# Mutating an antibody against Yaf9

The target is Yaf9, the AF-9 homolog of the fission yeast Schizosaccharomyces pombe. The site is a face of β-strands and neighbouring loops, where hydrophobic side chains lie among charged ones.

Target sequence: MAPNTRVSKCQISRPILVGNDAKPLTKEEKEKAPTDHTHTWRIFVEGVDGEDISKWVRKVVFKLHDTYNNPTRTIESPPFEVIETGWGEFDIMVRIFFAPEAHEKALTFYHHLKLHPYGPRMEEMKASGGLVESVQYEEIVFNEPFEYTYKLLSQNPIGDGHGLAVESEPDHPFSQQLEQDEADKLDFAIQEVKKTIEMYKQQVQSLQGQKSSTPVE

Starting antibody Fv: VH: QVQLVQSGAEVKKPGASVKVSCKASGYTFTSYYMNWVRQAPGQGLEWIGVINPSGGSTWLDQKFKDRVTITVDKSTSTAYMELSSLRSEDTAVYYCAREGYVQKSGGYYFDYWGQGTLVTVSS VL: EIVLTQSPATLSLSPGERATLSCRASQSVEYSGYSYMNWFQQKPGQPPKLLIHDASNRATGVPSRFSGSGSGTDFTLTISSLEPEDFAVYFCQQYSDWPYTFGGGTKVEIK

Computed backbone of the complex, before any changes:
């Protein structure tokens, strides 16, 4: 029962969301932003179904475009996000680091920052006042984790027991349980994205109403 | 068996463009990142950028971003790197190299390389 | 960006001798007990071939005479007893931070 041994023939998965949202700057925000910036945006790493990923994620590093001051942003506690303003779309490297006790290498994701309405939902985004989101669902698979990680994740299941440890076969990195869990997590991720959209819609409506009813000096 | 096969050597004039292909076989193309690296004659190796073939997202070294486009064709399991506004210092062997996908612990590294494509830029 | 300095530039040795190649990073490439440093071998007219990943782990099919060590900023590739096929150029490479970078190489040549 050594805490530094790996658990044989075991896989545990955890879903995360990696993505960004963005909206055009309000008049007040433009006064505080560089003159050529047009949007505010937020790049993030989040858990699904309200999961607190900080229990097993130590930090997240976001590498931004070189034109930003200190373009390598290290976020060591939740929320794992960076909020900025800008005018252009570019690629962001997102690297997720685990606790030292987990003995796991950092994982790297690439995300293309979206500021402008796009894709099949373009008209919805335009109707929301330009609120844009680009969110990808990712599955982190811990293959034969150290006992530290095994205990941590086993004691913190997600949803109705999804993401529990499953026995893996040597030549098959995925199982039926992992596939079922992935499908369930995708359904949940869709609902979380919808909630985020509603939150920003309410924020935009509040600011528009405030502008309408408040005399400008 | 994993194999990356690149297009043949090219000779170009300054100001032209070149598009190098890298056809992958022996593995699930969309499960691994694809990198591009170059090596000038007698020089070291220089990383150009990476693409996630699943969604087409790219990250490019800043010194190339205005001149390089990296794309994939999933139906043919082929990655492409296009370099525009060629200069004589762009003369190099261009390699594609597979990188591990981030869904598994243990990490990944450039485990398989294409044979290289010599691009010569001369007036 | 992280600069990798390899030394010596050229190492002239005979078969059967021990080769020791050095790579120094301009900043640490280590996190959580992992060193984000790899070693490649390159023969004339061929692409690089992965030898060592993550400082000390031999890639599949690499003979046991190759070993890697080091941490933080200082790394070593050792070839315990040179074989004729080992005379080549060796590169270190970091993937701790973007852009990924390579060392200038050490040429191991026959004396």
């Amino acid at each position: 029962m050594a805490p530094n041994t790996r658990v044989s023939k075991c896989q545990i998965s955890r879903p995360i969301l990696v993505g960004n949202d963005a909206k055009p700057l309000t008049k007040e925000e433009k006064e505080k932003a560089p003159t050529d910036h047009t949007h505010t945006w937020r790049i993030f790493v989040e858990g699904v179904d309200g999961e607190d990923i900080s229990k097993w994620v130590r930090k997240v590093v976001f590498k931004l475009h070189d034109t930003y001051n200190n373009p390598t942003r290290t976020i060591e506690s939740p929320p794992f996000e960076v909020i900025e303003t800008g005018w252009g779309e570019f690629d962001i490297m997102v690297r997720i680091f685990f606790a030292p006790e987990a003995h796991e290498k950092a994982l790297t994701f690439y995300h293309h920052l979206k500021l402008h309405p796009y894709g099949p939902r373009m008209e919805e985004m335009k109707a929301s006042g330009g609120l844009v989101e680009s969110v990808q669902y990712e599955e982190i698979v811990f293959n034969e984790p150290f006992e530290y990680t095994y205990k941590l994740l086993s004691q913190n299941p997600i949803g109705d027991g999804h993401g529990l440890a499953v026995e893996s076969e040597p030549d098959h990195p995925f199982s039926q349980q992992l596939e079922q869990d992935e499908a369930d997590k995708l359904d949940f991720a869709i609902q979380e994205v919808k909630k985020t959209i509603e939150m920003y819609k309410q924020q935009v409506q509040s600011l528009q109403g405030q502008k309408s009813s408040t005399p400008v000096e | 068996q994993v194999q990356l096969v690149q297009s043949g050597a090219e000779v170009k004039k300054p100001g032209a463009s070149v598009k190098v292909s890298c056809k992958a076989s022996g593995y699930t193309f969309t499960s691994y990142y694809m990198n591009w690296v170059r090596q000038a004659p007698g020089q070291g190796l220089e990383w150009i950028g990476v693409i996630n073939p699943s969604g087409g997202s790219t990250w490019l070294d800043q010194k190339f971003k205005d001149r390089v486009t990296i794309t994939v064709d999933k139906s043919t399991s082929t990655a492409y790197m296009e370099l525009s506004s060629l200069r004589s210092e762009d003369t190099a062997v261009y390699y594609c190299a597979r990188e591990g996908y981030v869904q598994k612990s243990g990490g990944y590294y450039f485990d398989y390389w294409g044979q290289g494509t010599l691009v010569t830029v001369s007036s | 960006e992280i600069v990798l300095t390899q030394s010596p530039a050229t190492l002239s040795l005979s078969p059967g001798e021990r080769a020791t190649l050095s790579c120094r990073a301009s900043q640490s490439v280590e996190y959580s007990g992992y060193s984000y440093m790899n070693w490649f071998q390159q023969k004339p007219g061929q692409p690089p071939k992965l030898l060592i990943h993550d400082a000390s782990n031999r890639a599949t099919g690499v003979p046991s005479r190759f070993s890697g060590s080091g941490s933080g900023t200082d790394f070593t590739l050792t070839i315990s007893s040179l074989e004729p096929e080992d005379f080549a150029v060796y590169f270190c490479q970091q993937y701790s931070d973007w852009p990924y970078t390579f060392g200038g190489g050490t040429k191991v040549e026959i004396k």

Every structure and mutational effect here is inferred from computer prediction rather than measured. Numbering runs sequentially along each chain, without an antibody scheme.

At the start, heavy Y33 and V50 and light W98 and Y100 gather around target Y110. Heavy T58 and W59 hydrogen-bond to target D91, and light D54 forms a salt bridge with target K105. Each round mutates the best design so far, called the parent.

## Round 1: heavy E99Y + Y108D

Both mutations lie in CDR-H3, where heavy E99 grazes target Y110 and heavy Y108 has no lasting target contact. The pair is predicted to destabilize the complex and is dropped. No reliable pose emerges to explain why.

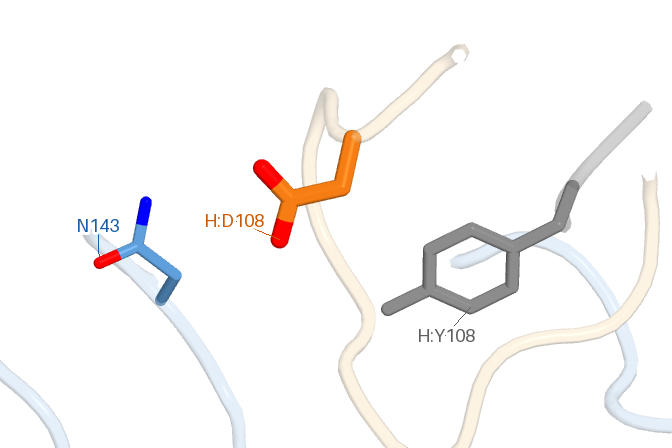
Heavy Y108D near target N143, with the old binder overlaid on the new pose, the old side chain gray, the new one orange and target residues blue. Each close-up shows one of several predicted models, with close polar atoms joined by dashes; the text follows the consensus of the predictions, so the two can differ.

## Round 2: heavy Y108W

The same unengaged tyrosine becomes a larger aromatic. The variant scores below the parent, which stays. Its placement is uncertain, so contacts cannot account for the loss.

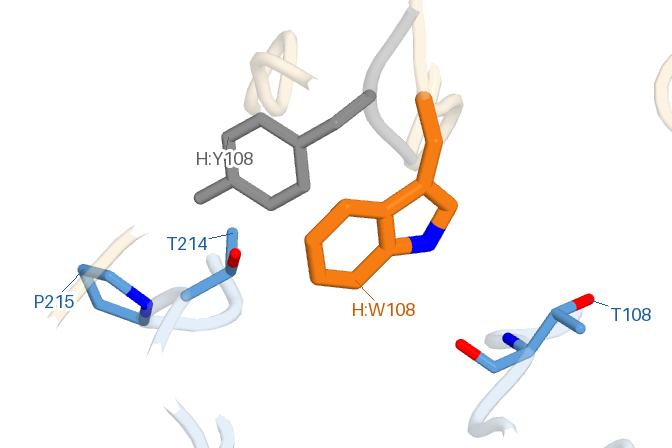
Heavy Y108W near target T108, T214 and P215, with the old binder overlaid.

## Round 3: heavy G55R + E99S + Y108D

Heavy G55 in CDR-H2, like heavy Y108, has no consistent target partner, while heavy E99 brushes target Y110. The variant scores level with the parent and is not kept.

In a shifted pose, heavy R55 forms a salt bridge with target E138 and a hydrogen bond to the target Y137 backbone. Heavy S99 loses touch, and heavy D108 grazes target T108. New bonds alone do not guarantee a net gain.

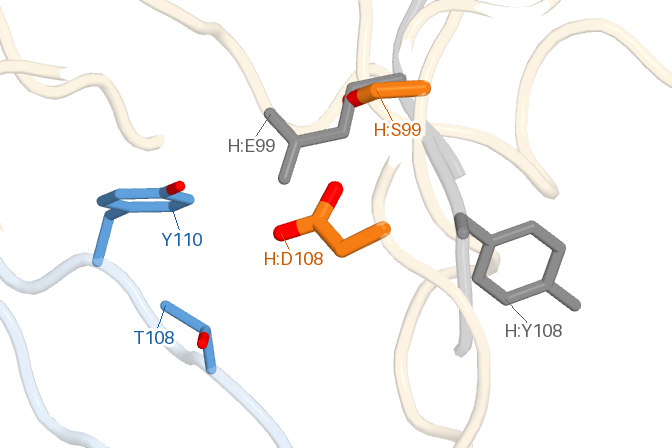
Heavy Y108D + E99S with target T108 and Y110.

## Round 4: heavy Y108D

Here aspartate replaces the unengaged tyrosine on its own. The predicted stability is essentially unchanged, and the parent stays. The ring seems dispensable, although the pose is too uncertain to interpret.

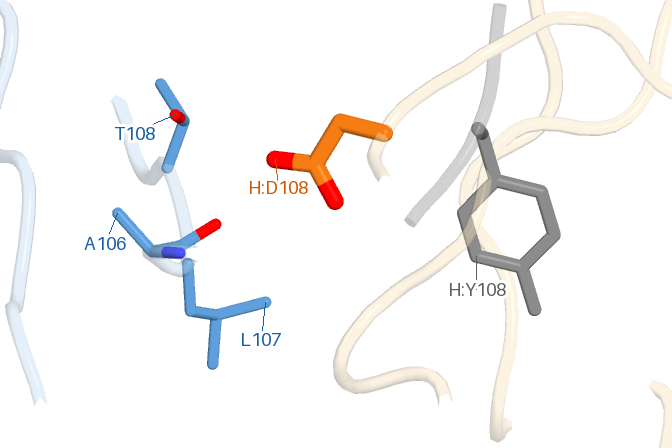
Heavy Y108D with target A106, L107 and T108.

## Round 5: heavy G55R + Y108D

Two positions without steady contacts receive charges, while heavy E99 is retained. The modelled interface improves, and this variant becomes the parent.

The pose shifts, with heavy R55 lying against target Q136 and pairing with target E138. Heavy D108 skims target K105 and A106, and heavy K104 settles on target V141. Since heavy Y108D alone is neutral, the arginine probably supplies the gain by reaching an acid that glycine cannot. Round 3 shows that this benefit depends on context.

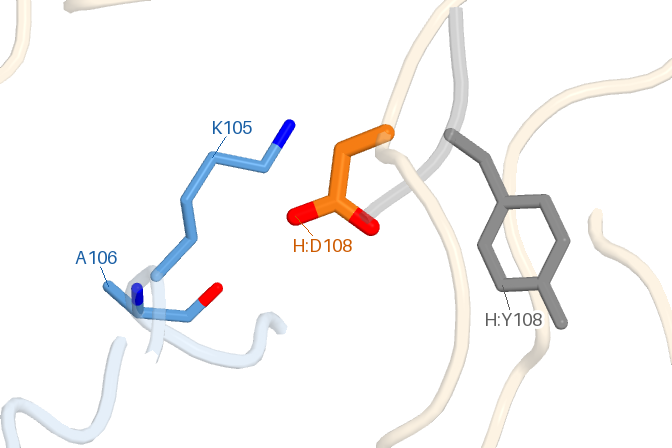
Heavy Y108D with target K105 and A106.

## Round 6: heavy E99S + K104R + S105T

In CDR-H3, heavy E99 grazes target Y110, heavy K104 rests on target V141, and heavy S105 brushes target V141 and N143. The variant scores about the same as the parent and is set aside.

Heavy S99 disengages, and heavy R104 meets target N143. Heavy T105 contacts target F98, E104 and F142, hydrogen-bonding to that glutamate and, backbone to backbone, to target V141. As the pose moves, light Y95 and W98 lose hydrogen bonds to target K105 and K63, respectively, perhaps cancelling the gains.

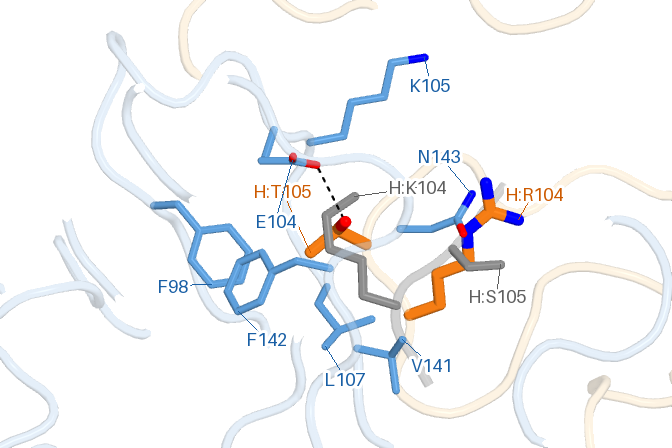
Heavy S105T + K104R near target F98, E104 and V141 to N143, with the old binder overlaid.

## Round 7: heavy E99S + S105V

Both original residues make only glancing contacts, heavy E99 with target Y110 and heavy S105 with target V141 and N143. The modelled interface neither improves nor deteriorates, so the parent stays.

Heavy S99 again has no partner. Heavy V105 sits against target F98, E104 and F142 and pairs with the target V141 backbone. Losses in the shifted pose may offset this: heavy K104 leaves target V141, and light Y95 loses its bond to target K105.

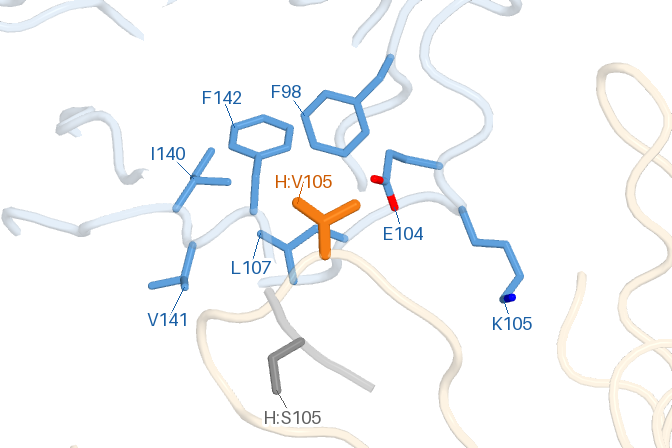
Heavy S105V near target F98, E104, V141 and F142, with the old binder overlaid.

## Round 8: heavy T58R + heavy W59E + light W98M

In CDR-H2, heavy T58 hydrogen-bonds to target D91, and heavy W59 covers target D91 and Y110. Light W98 in CDR-L3 touches target K63, M93, T108 and Y110. The variant roughly ties with the parent and is not adopted.

Heavy R58 and light M98 make backbone hydrogen bonds to target D91 and K63, respectively. Heavy E59 and light M98 still reach target Y110. The pose shifts heavy T28 onto target Q177 and Q180, which may compensate for the lost aromatic surface.

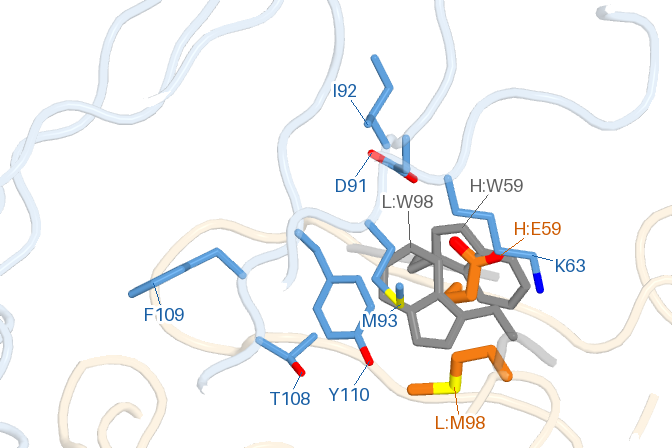
Light W98M + heavy W59E near target K63, D91, M93, T108 and Y110.

## Round 9: heavy Y33W + heavy K104A + light Y95D

Heavy Y33 in CDR-H1 lies against target Y110 and bonds to the target T108 backbone. Heavy K104 contacts target V141, while light Y95 in CDR-L3 hydrogen-bonds to target R95 and K105. The mutations are predicted to destabilize the complex severely and are discarded.

There is no dependable pose. Replacing two engaged tyrosines is a plausible cause, but no single mutation can be blamed.

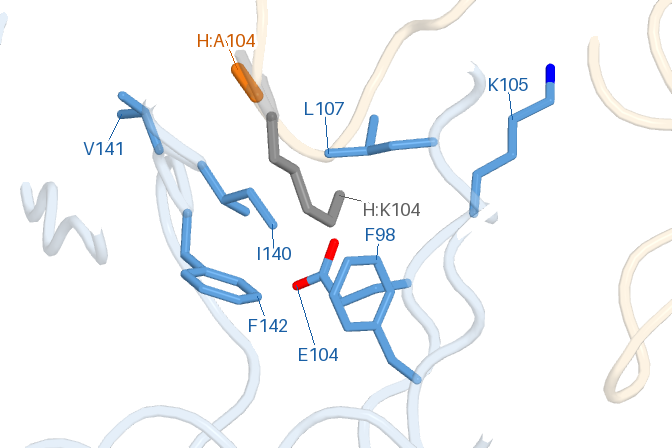
Heavy K104A near target F98, E104, L107 and I140 to F142.

## Round 10: heavy E99S + V102R + Q103V

These CDR-H3 residues only skim the surface: heavy E99 at target Y110, heavy V102 at target L107 to F109, and heavy Q103 at target L107, E139 and V141. The set is predicted to stabilize the complex and is carried forward.

Heavy S99 and V103 make no persistent contact, and heavy R102 brushes target E138, E139, V141 and E182. The altered pose adds hydrogen bonds from heavy Y101 to target E138, light S32 to the target P100 backbone, and light W98 to target Y110. Positive charge near the acids may help, as may the repositioning, but the contributions cannot be separated.

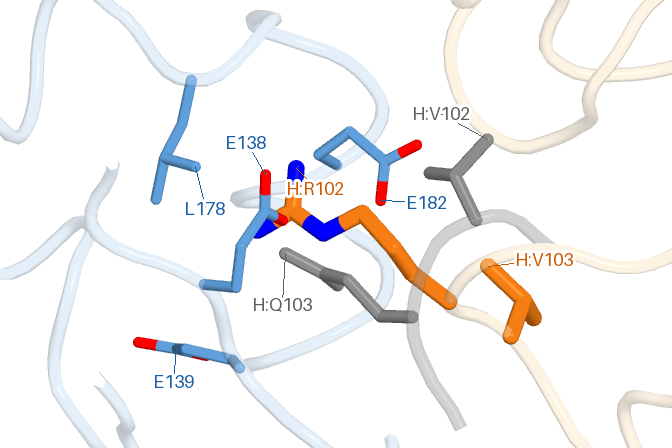
Heavy V102R + Q103V near target E138, E139, L178 and E182, with the old binder overlaid.

## Round 11: heavy S105E

Heavy S105 now lightly touches target K105 and N143. With glutamate there, the modelled interface deteriorates, and the parent stays.

Heavy E105 finds no stable partner, and the shifted pose costs light Y31 and S32 their bonds to the target backbone. An acid may be poorly suited to the hydrophobic patch beside target E104.

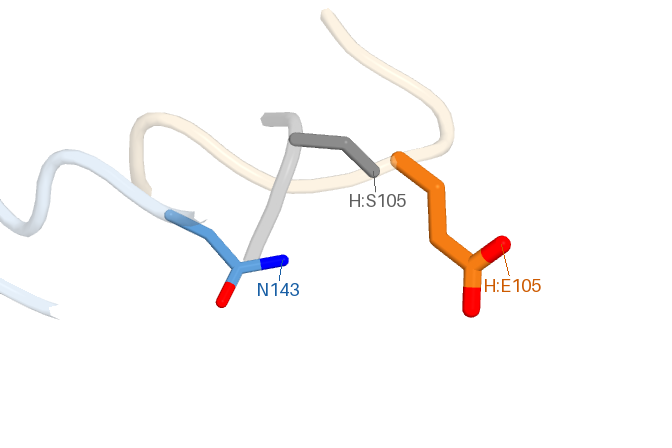
Heavy S105E with target N143.

## Round 12: heavy S105I + G107S

Both CDR-H3 residues graze target K105, and heavy S105 also brushes target N143. The variant scores slightly above the parent and replaces it.

Heavy I105 nestles among target F98, E104, L107, I140 and F142 and pairs with the target V141 backbone, while heavy S107 remains marginal. Isoleucine reaches more of this patch than threonine or valine, which may explain the small gain, though it is not tested alone.

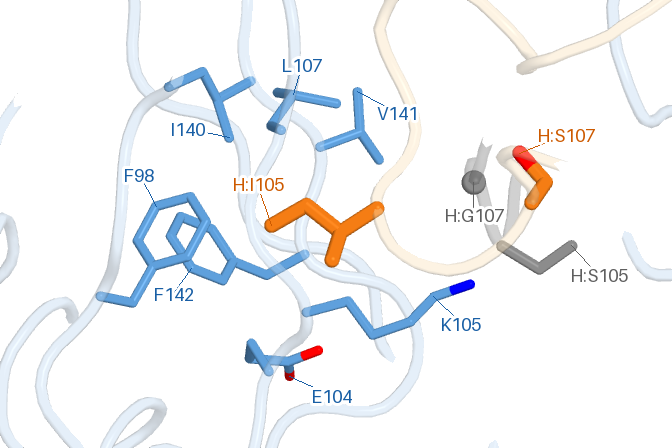
Heavy S105I + G107S near target F98, K105, L107 and I140 to F142, with the old binder overlaid.

## Round 13: heavy V103I + heavy K104T + light S32Q

In this parent, heavy V103 pairs backbones with target V141, heavy K104 rests on target N143, and light S32 in CDR-L1 grazes target P100. The modelled interface deteriorates sharply, and the mutations are dropped.

Heavy I103 keeps the backbone bond and presses on target E139, V141 and F174. Heavy T104 and light Q32 make only faint contacts. Elsewhere, contacts with target H111, D66 and K63 are lost, so added bulk may be disturbing the wider fit.

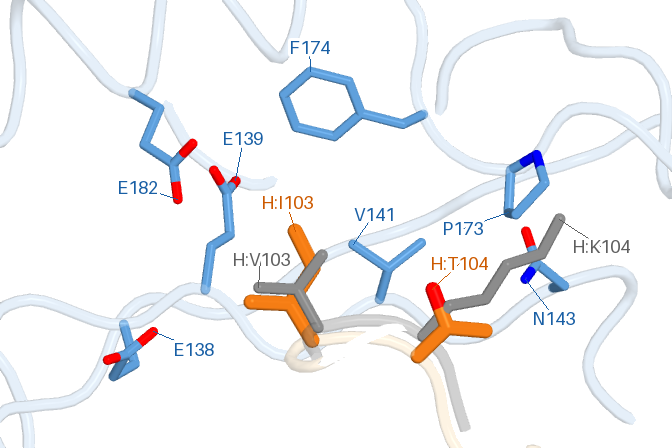
Heavy V103I + K104T near target E139, V141, N143 and F174.

## Round 14: heavy V103I + I105V

Both residues bond to the target V141 backbone, and heavy I105 also covers the hydrophobic patch. The variant scores far below the parent and is rejected.

The backbone bonds survive, and heavy I103 meets target E139 and F174. However, heavy V105 no longer packs against target L107 and I140, heavy S57 and T58 lose hydrogen bonds, and heavy R102 approaches the like-charged target K185. Heavy V103I, shared with round 13, is a suspect but is never isolated.

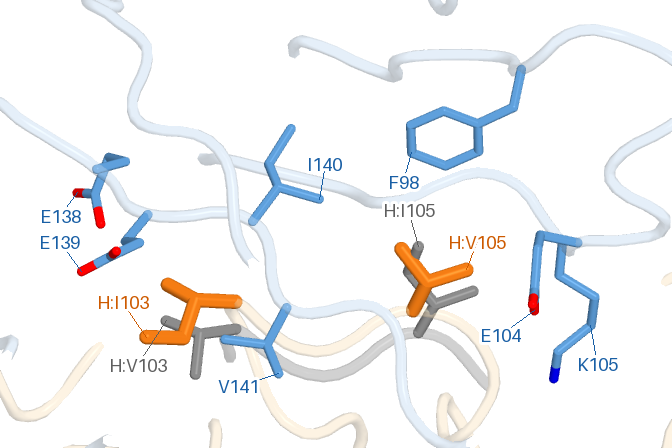
Heavy I105V + V103I near target F98, E104 and E138 to V141.

## The resulting design

The best design comes from round 12 and carries heavy G55R + E99S + V102R + Q103V + S105I + G107S + Y108D, with the light chain unchanged. It scores far above the start, and its interface is predicted with moderate confidence.

Final sequence: VH: QVQLVQSGAEVKKPGASVKVSCKASGYTFTSYYMNWVRQAPGQGLEWIGVINPSRGSTWLDQKFKDRVTITVDKSTSTAYMELSSLRSEDTAVYYCARSGYRVKIGSDYFDYWGQGTLVTVSS VL: EIVLTQSPATLSLSPGERATLSCRASQSVEYSGYSYMNWFQQKPGQPPKLLIHDASNRATGVPSRFSGSGSGTDFTLTISSLEPEDFAVYFCQQYSDWPYTFGGGTKVEIK

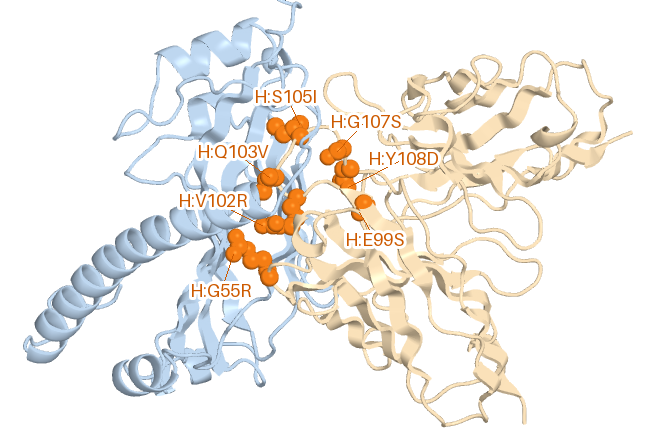
The whole final complex, with the target pale blue, the binder pale orange and the mutated side chains as orange spheres.

## What this target wants from a binder

The predictions favor an aromatic core, with heavy Y33 and W59 and light Y100 around target Y110, flanked by light Y95 and D54 at target K105. Heavy W59 and light W98 appear replaceable in at least one combination.

They also favor arginines at heavy 55 and 102, which both end up paired with target E138. CDR-H3 bonds to the target V141 backbone through heavy 103 and 105, with a compact valine apparently suiting the first and isoleucine covering the hydrophobic patch at the second.

They disfavor glutamate at heavy 105 and tryptophan at heavy 108. On the evidence of combined mutations only, they also argue against tyrosine at heavy 99, isoleucine at heavy 103, and replacing heavy Y33 and light Y95 together.